The target was a cytochrome c oxidase subunit from Pentapetalae, or possibly one domain of it: MAEIELKTAPADFRFPTTNQTRHCFTRYIEFHRCVAAKGEESGDCGKFAKYYRSLCPGEWVEKWNEQRESGTFPGPL

The starting binder was a nanobody, numbered here sequentially along its chain: EVQLVESGGGLVQPGGSLRLSCAASGRSISRDGLAWYRQAPGKGRELVAGINARGRTKYADSVKGRFTISRDNAKNTLYLQMNSLRPEDTAVYYCAADRMSPPSSLLFDEELMDYWGQGTLVTVSS

Modelled complex:
């Protein structure tokens, strides 16, 4: 199940509508799950950072990082 | 246009000190991961120190205890205080900024840096 838990944020990524959006979002989630499991300094998570960086517009990632800090990110993180 | 401009490099004797500055313009770097890199002649570029948006730092083993990275978000500026300088510290020093990593990240990989300065030369010699 690729569904994302709904949040009260301005954007809802629960049901992505394009393959690029889905792939970008999936890699972003994978990175953060890696960090949660292995720590912020683990080099093993660097490859996931490179993946979402290659797929995602920088503006999306900046917005998502901001949403995660404020507790408004609509994803499973 | 985003620019990072380093300053403070120069010639210094072994045991001396220098303070490098990196002034950013075109965007606020307050939420960015920031790093100093250096490249000695004939060598690859290596991480010297990094500081994330939460103020946590990472240092190369070769500079621990001698160099201090810091940031002043109000001035949109990154600093590197270099003490007890050695000839092997001779290099071009670059500042870099990562806009896409989360503020808690301690990953300062070269490939993750979005913006680079043009460098400032530090020469440590008698």
């Amino acid at each position: 199940m690729a569904e994302i838990e709904l949040k009260t944020a301005p954007a809802d990524f629960r049901f992505p509508t394009t393959n690029q959006t889905r792939h970008c979002f999936t890699r972003y989630i994978e990175f953060h799950r890696c960090v949660a499991a292995k720590g912020e300094e683990s080099g093993d998570c660097g490859k996931f950072a490179k993946y979402y960086r290659s797929l995602c517009p920088g503006e999306w990632v900046e917005k998502w990082n901001e949403q995660r800090e404020s507790g408004t990110f609509p994803g499973p993180l | 246009e985003v620019q990072l401009v380093e300053s403070g490099g120069g010639l210094v004797q072994p045991g001396g000190s220098l303070r490098l500055s990196c002034a950013a313009s075109g965007r606020s770097i307050s939420r960015d991961g920031l790093a100093w890199y250096r490249q000695a002649p004939g060598k690859g570029r290596e991480l010297v120190a990094g500081i994330n948006a939460r103020g946590r730092t990472k240092y190369a083993d070769s500079v621990k205890g001698r160099f201090t990275i810091s940031r002043d978000n109000a001035k949109n500026t990154l600093y590197l205080q270099m003490n007890s300088l050695r000839p092997e510290d001779t290099a071009v020093y670059y500042c870099a900024a990562d806009r896409m990593s989360p503020p808690s990240s301690l990953l300062f990989d070269e490939e993750l840096m979005d913006y680079w300065g043009q460098g400032t030369l530090v020469t440590v010699s008698s």

Every structure and outcome below came from computation, and none was measured in an experiment.

The first variant changed M to V at position 100, in the binder's CDR3 loop. M100 lay against target R53, G58 and V61 and made backbone hydrogen bonds to Y52 and N65. The predicted effect on binding was detrimental, so the starting sequence remained the working design. No reliable bound structure emerged, but short, branched valine probably could not fill the space that methionine reached.

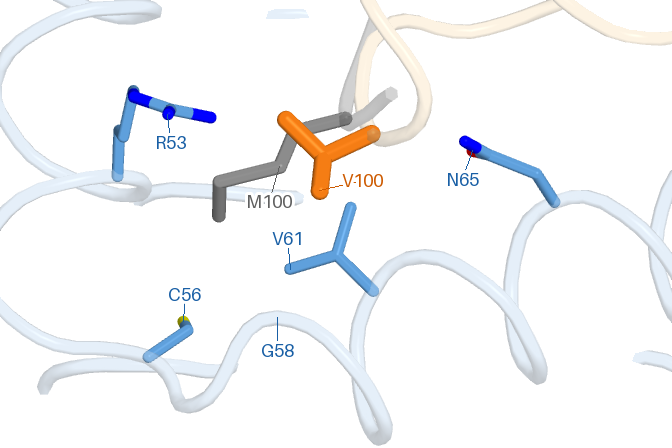
M to V at position 100, with the old side chain gray, the new one orange, and target residues including R53, G58 and V61 blue. The close-ups each come from a single predicted structure, whose polar contacts are dashed; the text goes by what most predictions agree on, which may be fewer bonds.

L to N at position 107 replaced a CDR3 leucine that touched target F31. What this did, basically, was leave predicted binding as it was. Asparagine found no lasting partner, suggesting that the hydrophobic contact had contributed little. Like any neutral mutation, it was not carried forward.

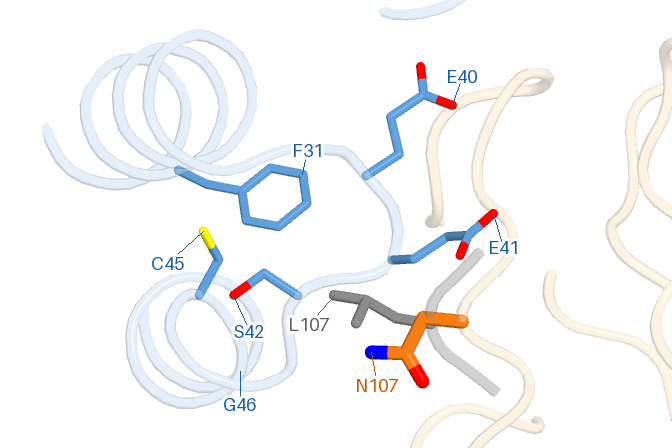
L to N at position 107, with target F31, E40 and E41.

In CDR1, R to F at position 27 replaced an arginine that formed a salt bridge with target E62. Here the mutation lowered the computed affinity. The binder could not be placed with confidence, plausibly because phenylalanine offered the glutamate no opposite charge.

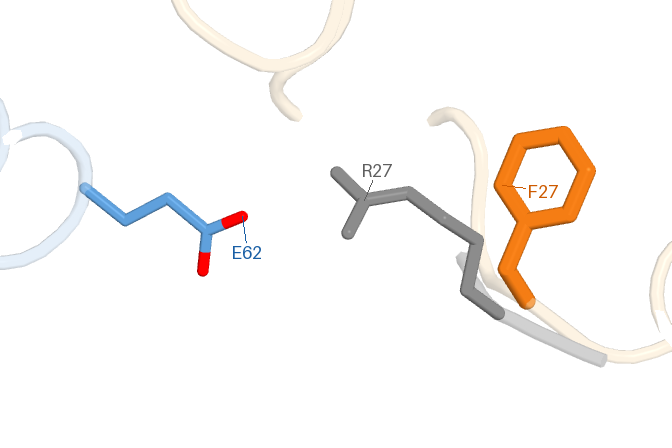
R to F at position 27, with target E62.

One variant combined R to Y at position 54, R to M at 99, P to A at 102 and L to V at 112. R54, in CDR2, paired with target E69, while R99 touched target G58 and paired with E59 and E62. P102 rested on target F31 and H32, and L112 on target A49 and R53. This mutant was expected to bind less avidly than the working design. Its contacts were uncertain. Losing two positive charges beside glutamates may have mattered, but no single mutation could be blamed.

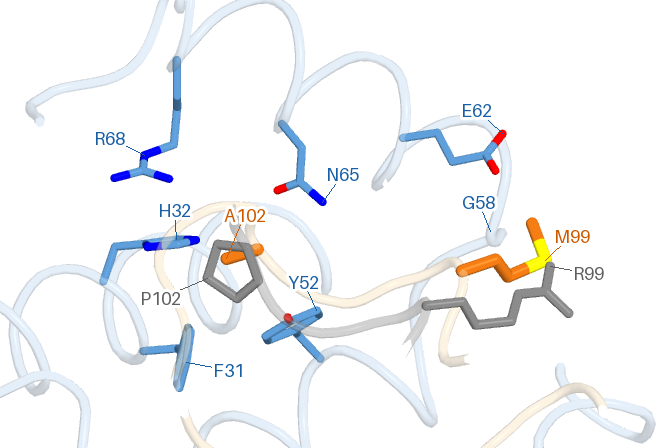
P to A at position 102 and R to M at 99, with target F31, H32, G58 and E62.

R to D at position 99 reversed the charge of the CDR3 residue bridging target E59 and E62. Its effect on modelled binding was unfavorable. No dependable complex resulted, and aspartate would likely have been repelled by both glutamates.

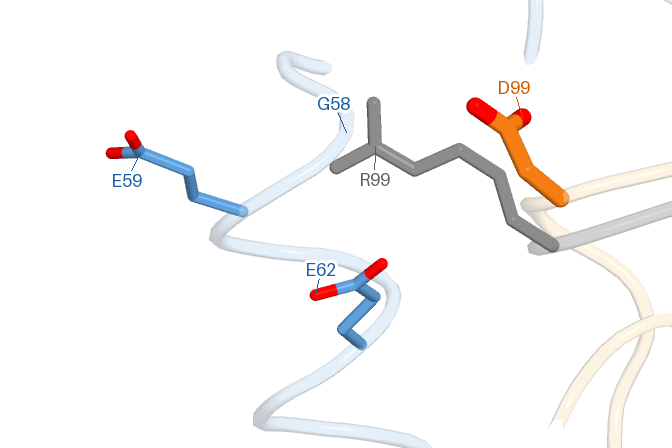
R to D at position 99, with target G58, E59 and E62.

S to G at position 105 removed a CDR3 side chain that only grazed target E40. Predicted binding stayed basically where it was. Glycine also grazed E40. Elsewhere, binder M100 lost its backbone hydrogen bond to target Y52, and target R53 lost both its backbone hydrogen bond with binder L112 and its salt bridge with binder D114. Those links were apparently dispensable.

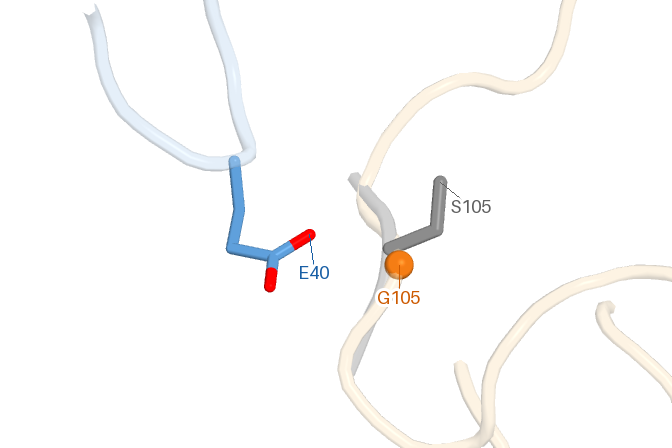
S to G at position 105, with target E40.

Next door, S to D at position 104 replaced a serine hydrogen-bonded to target E40. For this binder, the change meant lower predicted affinity. The bound arrangement was unresolved, though a carboxylate beside E40 would probably turn an attraction into a repulsion.

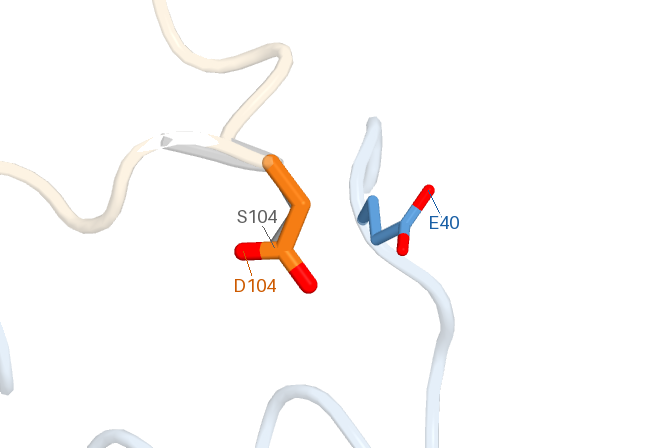
S to D at position 104, with target E40.

S was then tried in place of R at position 99, where arginine touched target G58 and paired with E59 and E62. The mutant was expected to bind more weakly than the working design, and it gave no trustworthy structure. Since neutral serine also did harm, aspartate's result probably reflected the loss of arginine's charge and reach as well as any repulsion.

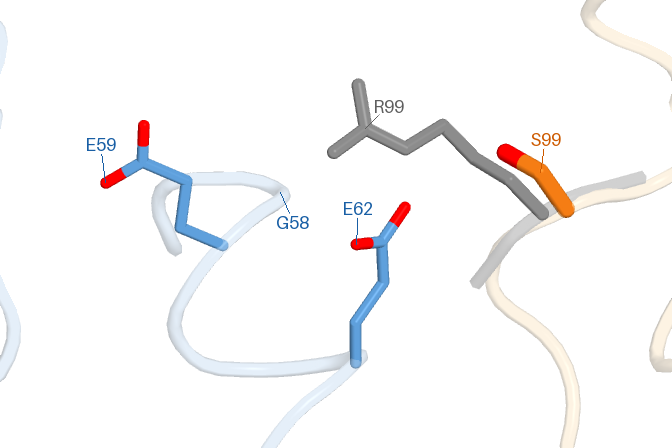
R to S at position 99, with target G58, E59 and E62.

L to M at position 112 altered a CDR3 residue that sat against target A49 and R53, with a backbone hydrogen bond to the latter. The computed effect on binding was neutral. Methionine touched both and also reached target K50, but lacked the hydrogen bond. One flexible hydrophobic chain seemed to serve about as well as the other.

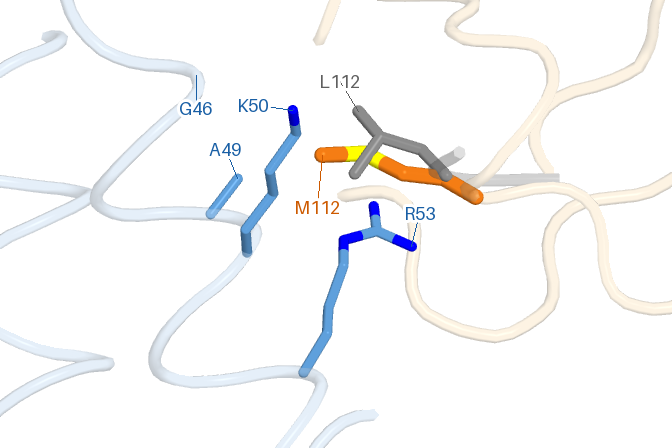
L to M at position 112, with target A49, K50 and R53.

S to R at position 101 enlarged a CDR3 residue that made a backbone hydrogen bond to target N65. What it did was reduce predicted binding. No clear contacts could be assigned. Arginine may have crowded the loop or brought its charge too near target R53.

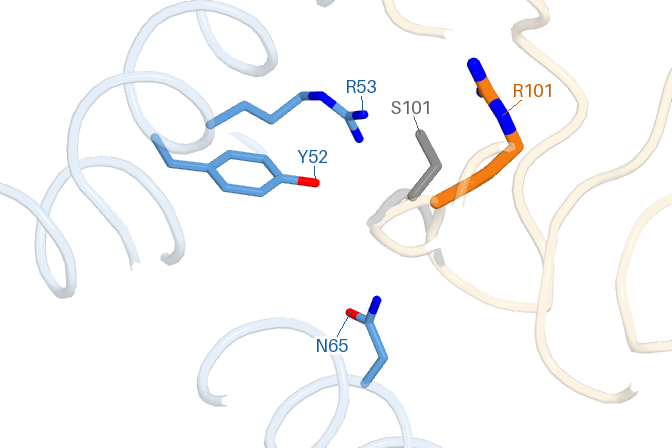
S to R at position 101, with target Y52, R53 and N65.

Back in CDR1, R to K at position 31 exchanged a residue in marginal contact with target E66. This kept the modelled affinity about the same. Lysine formed a salt bridge with E66, but arginine may already have supplied a similar attraction.

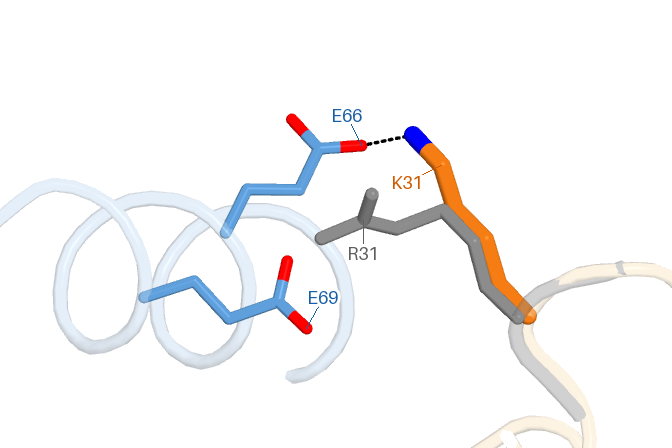
R to K at position 31, with target E66 and E69.

S to T at position 104 added a methyl group to the residue hydrogen-bonded to target E40. The mutant was expected to bind much as the working design did. Threonine preserved the bond, presumably because it retained the uncharged hydroxyl that aspartate lacked.

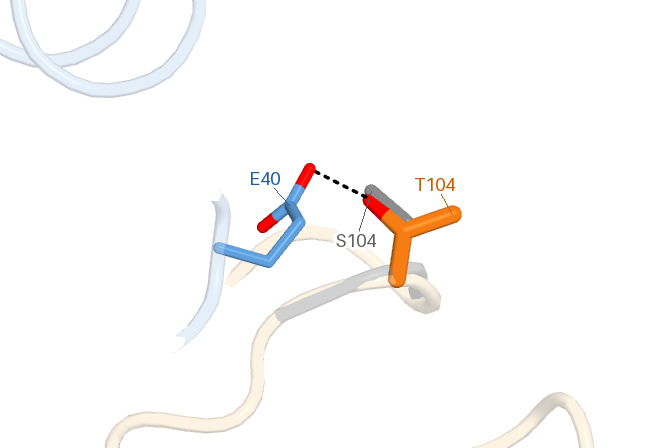
S to T at position 104, with target E40.

Another variant joined S to T at position 101, S to M at 104, D to G at 109 and L to I at 112. The serines had hydrogen-bonded to target N65 and E40, respectively. D109 had brushed target G46 and K50, and L112 had leaned on target A49 and R53. The combined effect on predicted binding was detrimental. No convincing complex formed. The missing hydroxyl at 104 or branching near the backbone at 101 and 112 could have contributed, but the causes were inseparable.

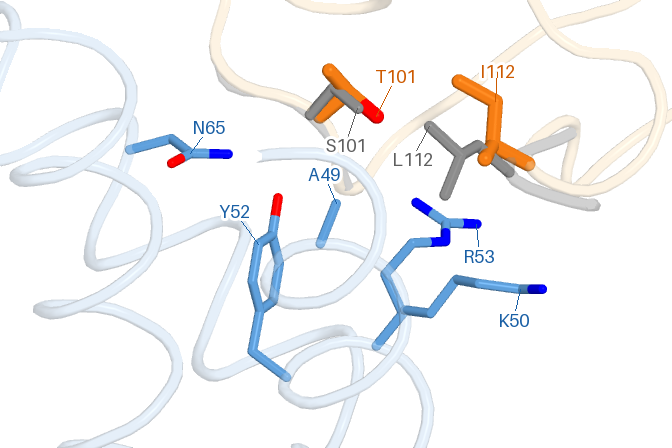
L to I at position 112 and S to T at 101, with target A49, K50, R53 and N65.

Also in CDR3, R to H at position 99 came with P to F at 102, L to M at 106 and E to Y at 111. On the target, the arginine had contacted G58, E59 and E62, the proline F31 and H32, the leucine E40 and E41, and the glutamate K50. Together, the mutations reduced computed binding. The binder's placement was unreliable. Losing R99 could have sufficed, given the single mutations there, although the others may have added to the cost.

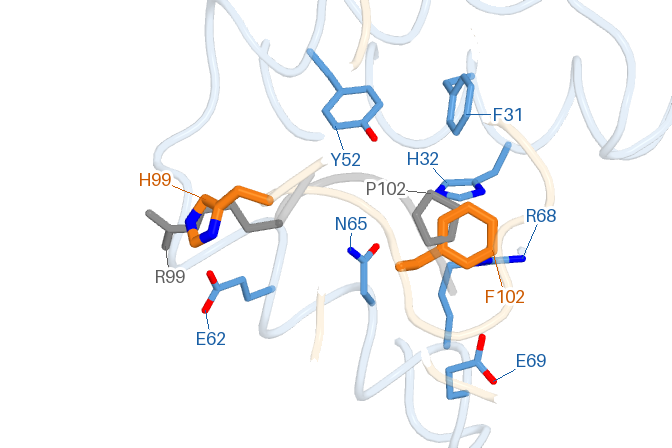
P to F at position 102 and R to H at 99, with target F31, H32 and E62.

L to F at position 112 put an aromatic ring where leucine met target A49 and R53. Here the predicted affinity rose, and this variant became the working design. Phenylalanine lay against target A49, K50 and R53, while the backbone hydrogen bond to R53 and binder D114's salt bridge disappeared. Methionine had reached the same residues without benefit, so the gain likely came from a broad, rigid ring covering the nonpolar parts of those side chains.

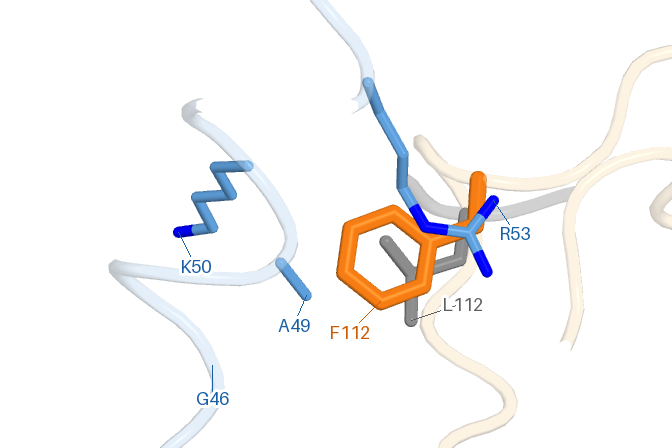
L to F at position 112, with target A49, K50 and R53.

With F112 in place, P to I at position 103 replaced a CDR3 proline resting on target N65 and E69. The mutant was expected to bind more avidly than the working design and was carried forward. Isoleucine kept both partners, but its neighbors shifted. Binder S104 moved its hydrogen bond from target E40 to E69, and binder S105 took over at E40. Binder P102 and L106 lost their packing against target F31 and E40, respectively, and binder D32 came near the like-charged target E62. Releasing proline's backbone constraint may have let the loop settle more favorably.

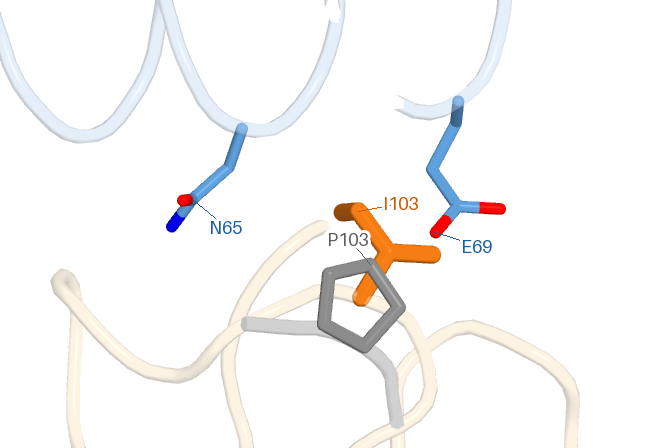
P to I at position 103, with target N65 and E69.

That design then received S to T at position 28, D to W at 32, A to G at 53 and S to A at 101. Binder S28 and A53 had no consistent target partners, D32 in CDR1 sat near target E62, and S101 made a backbone hydrogen bond to target N65. The predicted effect on binding was favorable, and all four were kept. W32 stacked against E62 and hydrogen-bonded to it, A101 retained the backbone bond, and T28 and G53 remained without steady contacts. Binder M100 regained its bond to target Y52 and binder P102 returned to target F31, while binder S104 released target E69. Exchanging a repulsion for tryptophan's contacts was a plausible explanation, but no variant isolated it.

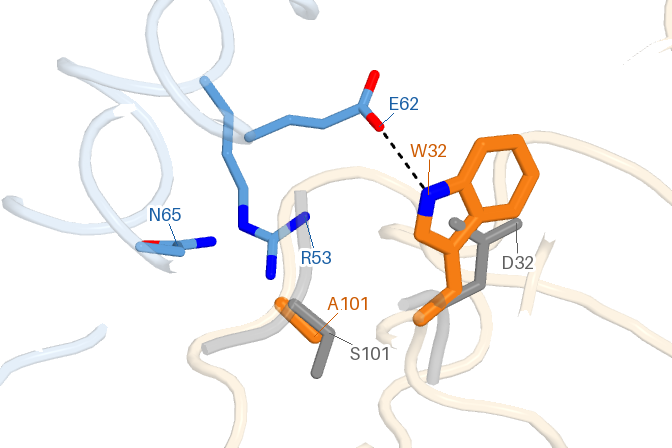
S to A at position 101 and D to W at 32, with target R53, E62 and N65.

This was the best design overall, carrying T28, W32, G53, A101, I103 and F112. It was predicted to bind far better than the starting nanobody, although confidence in its interface was only moderate.

Its sequence was: EVQLVESGGGLVQPGGSLRLSCAASGRTISRWGLAWYRQAPGKGRELVAGINGRGRTKYADSVKGRFTISRDNAKNTLYLQMNSLRPEDTAVYYCAADRMAPISSLLFDEEFMDYWGQGTLVTVSS

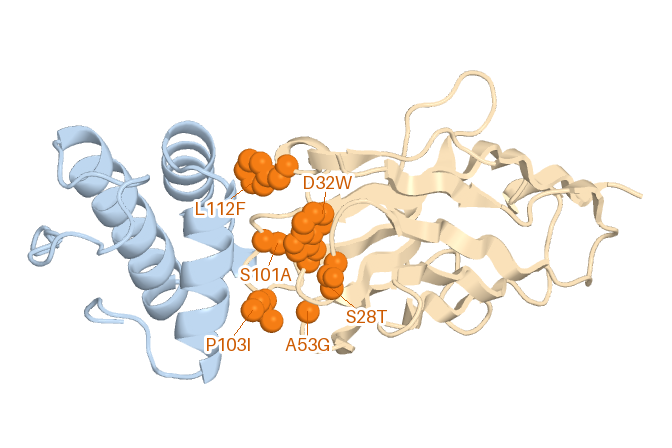
The final complex, with the target pale blue, the binder pale orange and side chains that differ from the start as orange spheres.

The predictions favored arginines at binder positions 27 and 99, facing the acidic surface around target E62, and methionine over valine at 100, against target R53, G58 and V61. They preferred an aromatic ring at 112, across target A49, K50 and R53, and isoleucine over proline at 103. Tryptophan at 32 and alanine at 101 were supported only as part of a group, while positions 31, 105 and 107 tolerated the changes tried. The mutations to avoid, by these predictions, were those that removed R27 or R99, shortened M100, put a large charged residue at 101, or placed an acid at 99 or 104 beside the target's glutamates.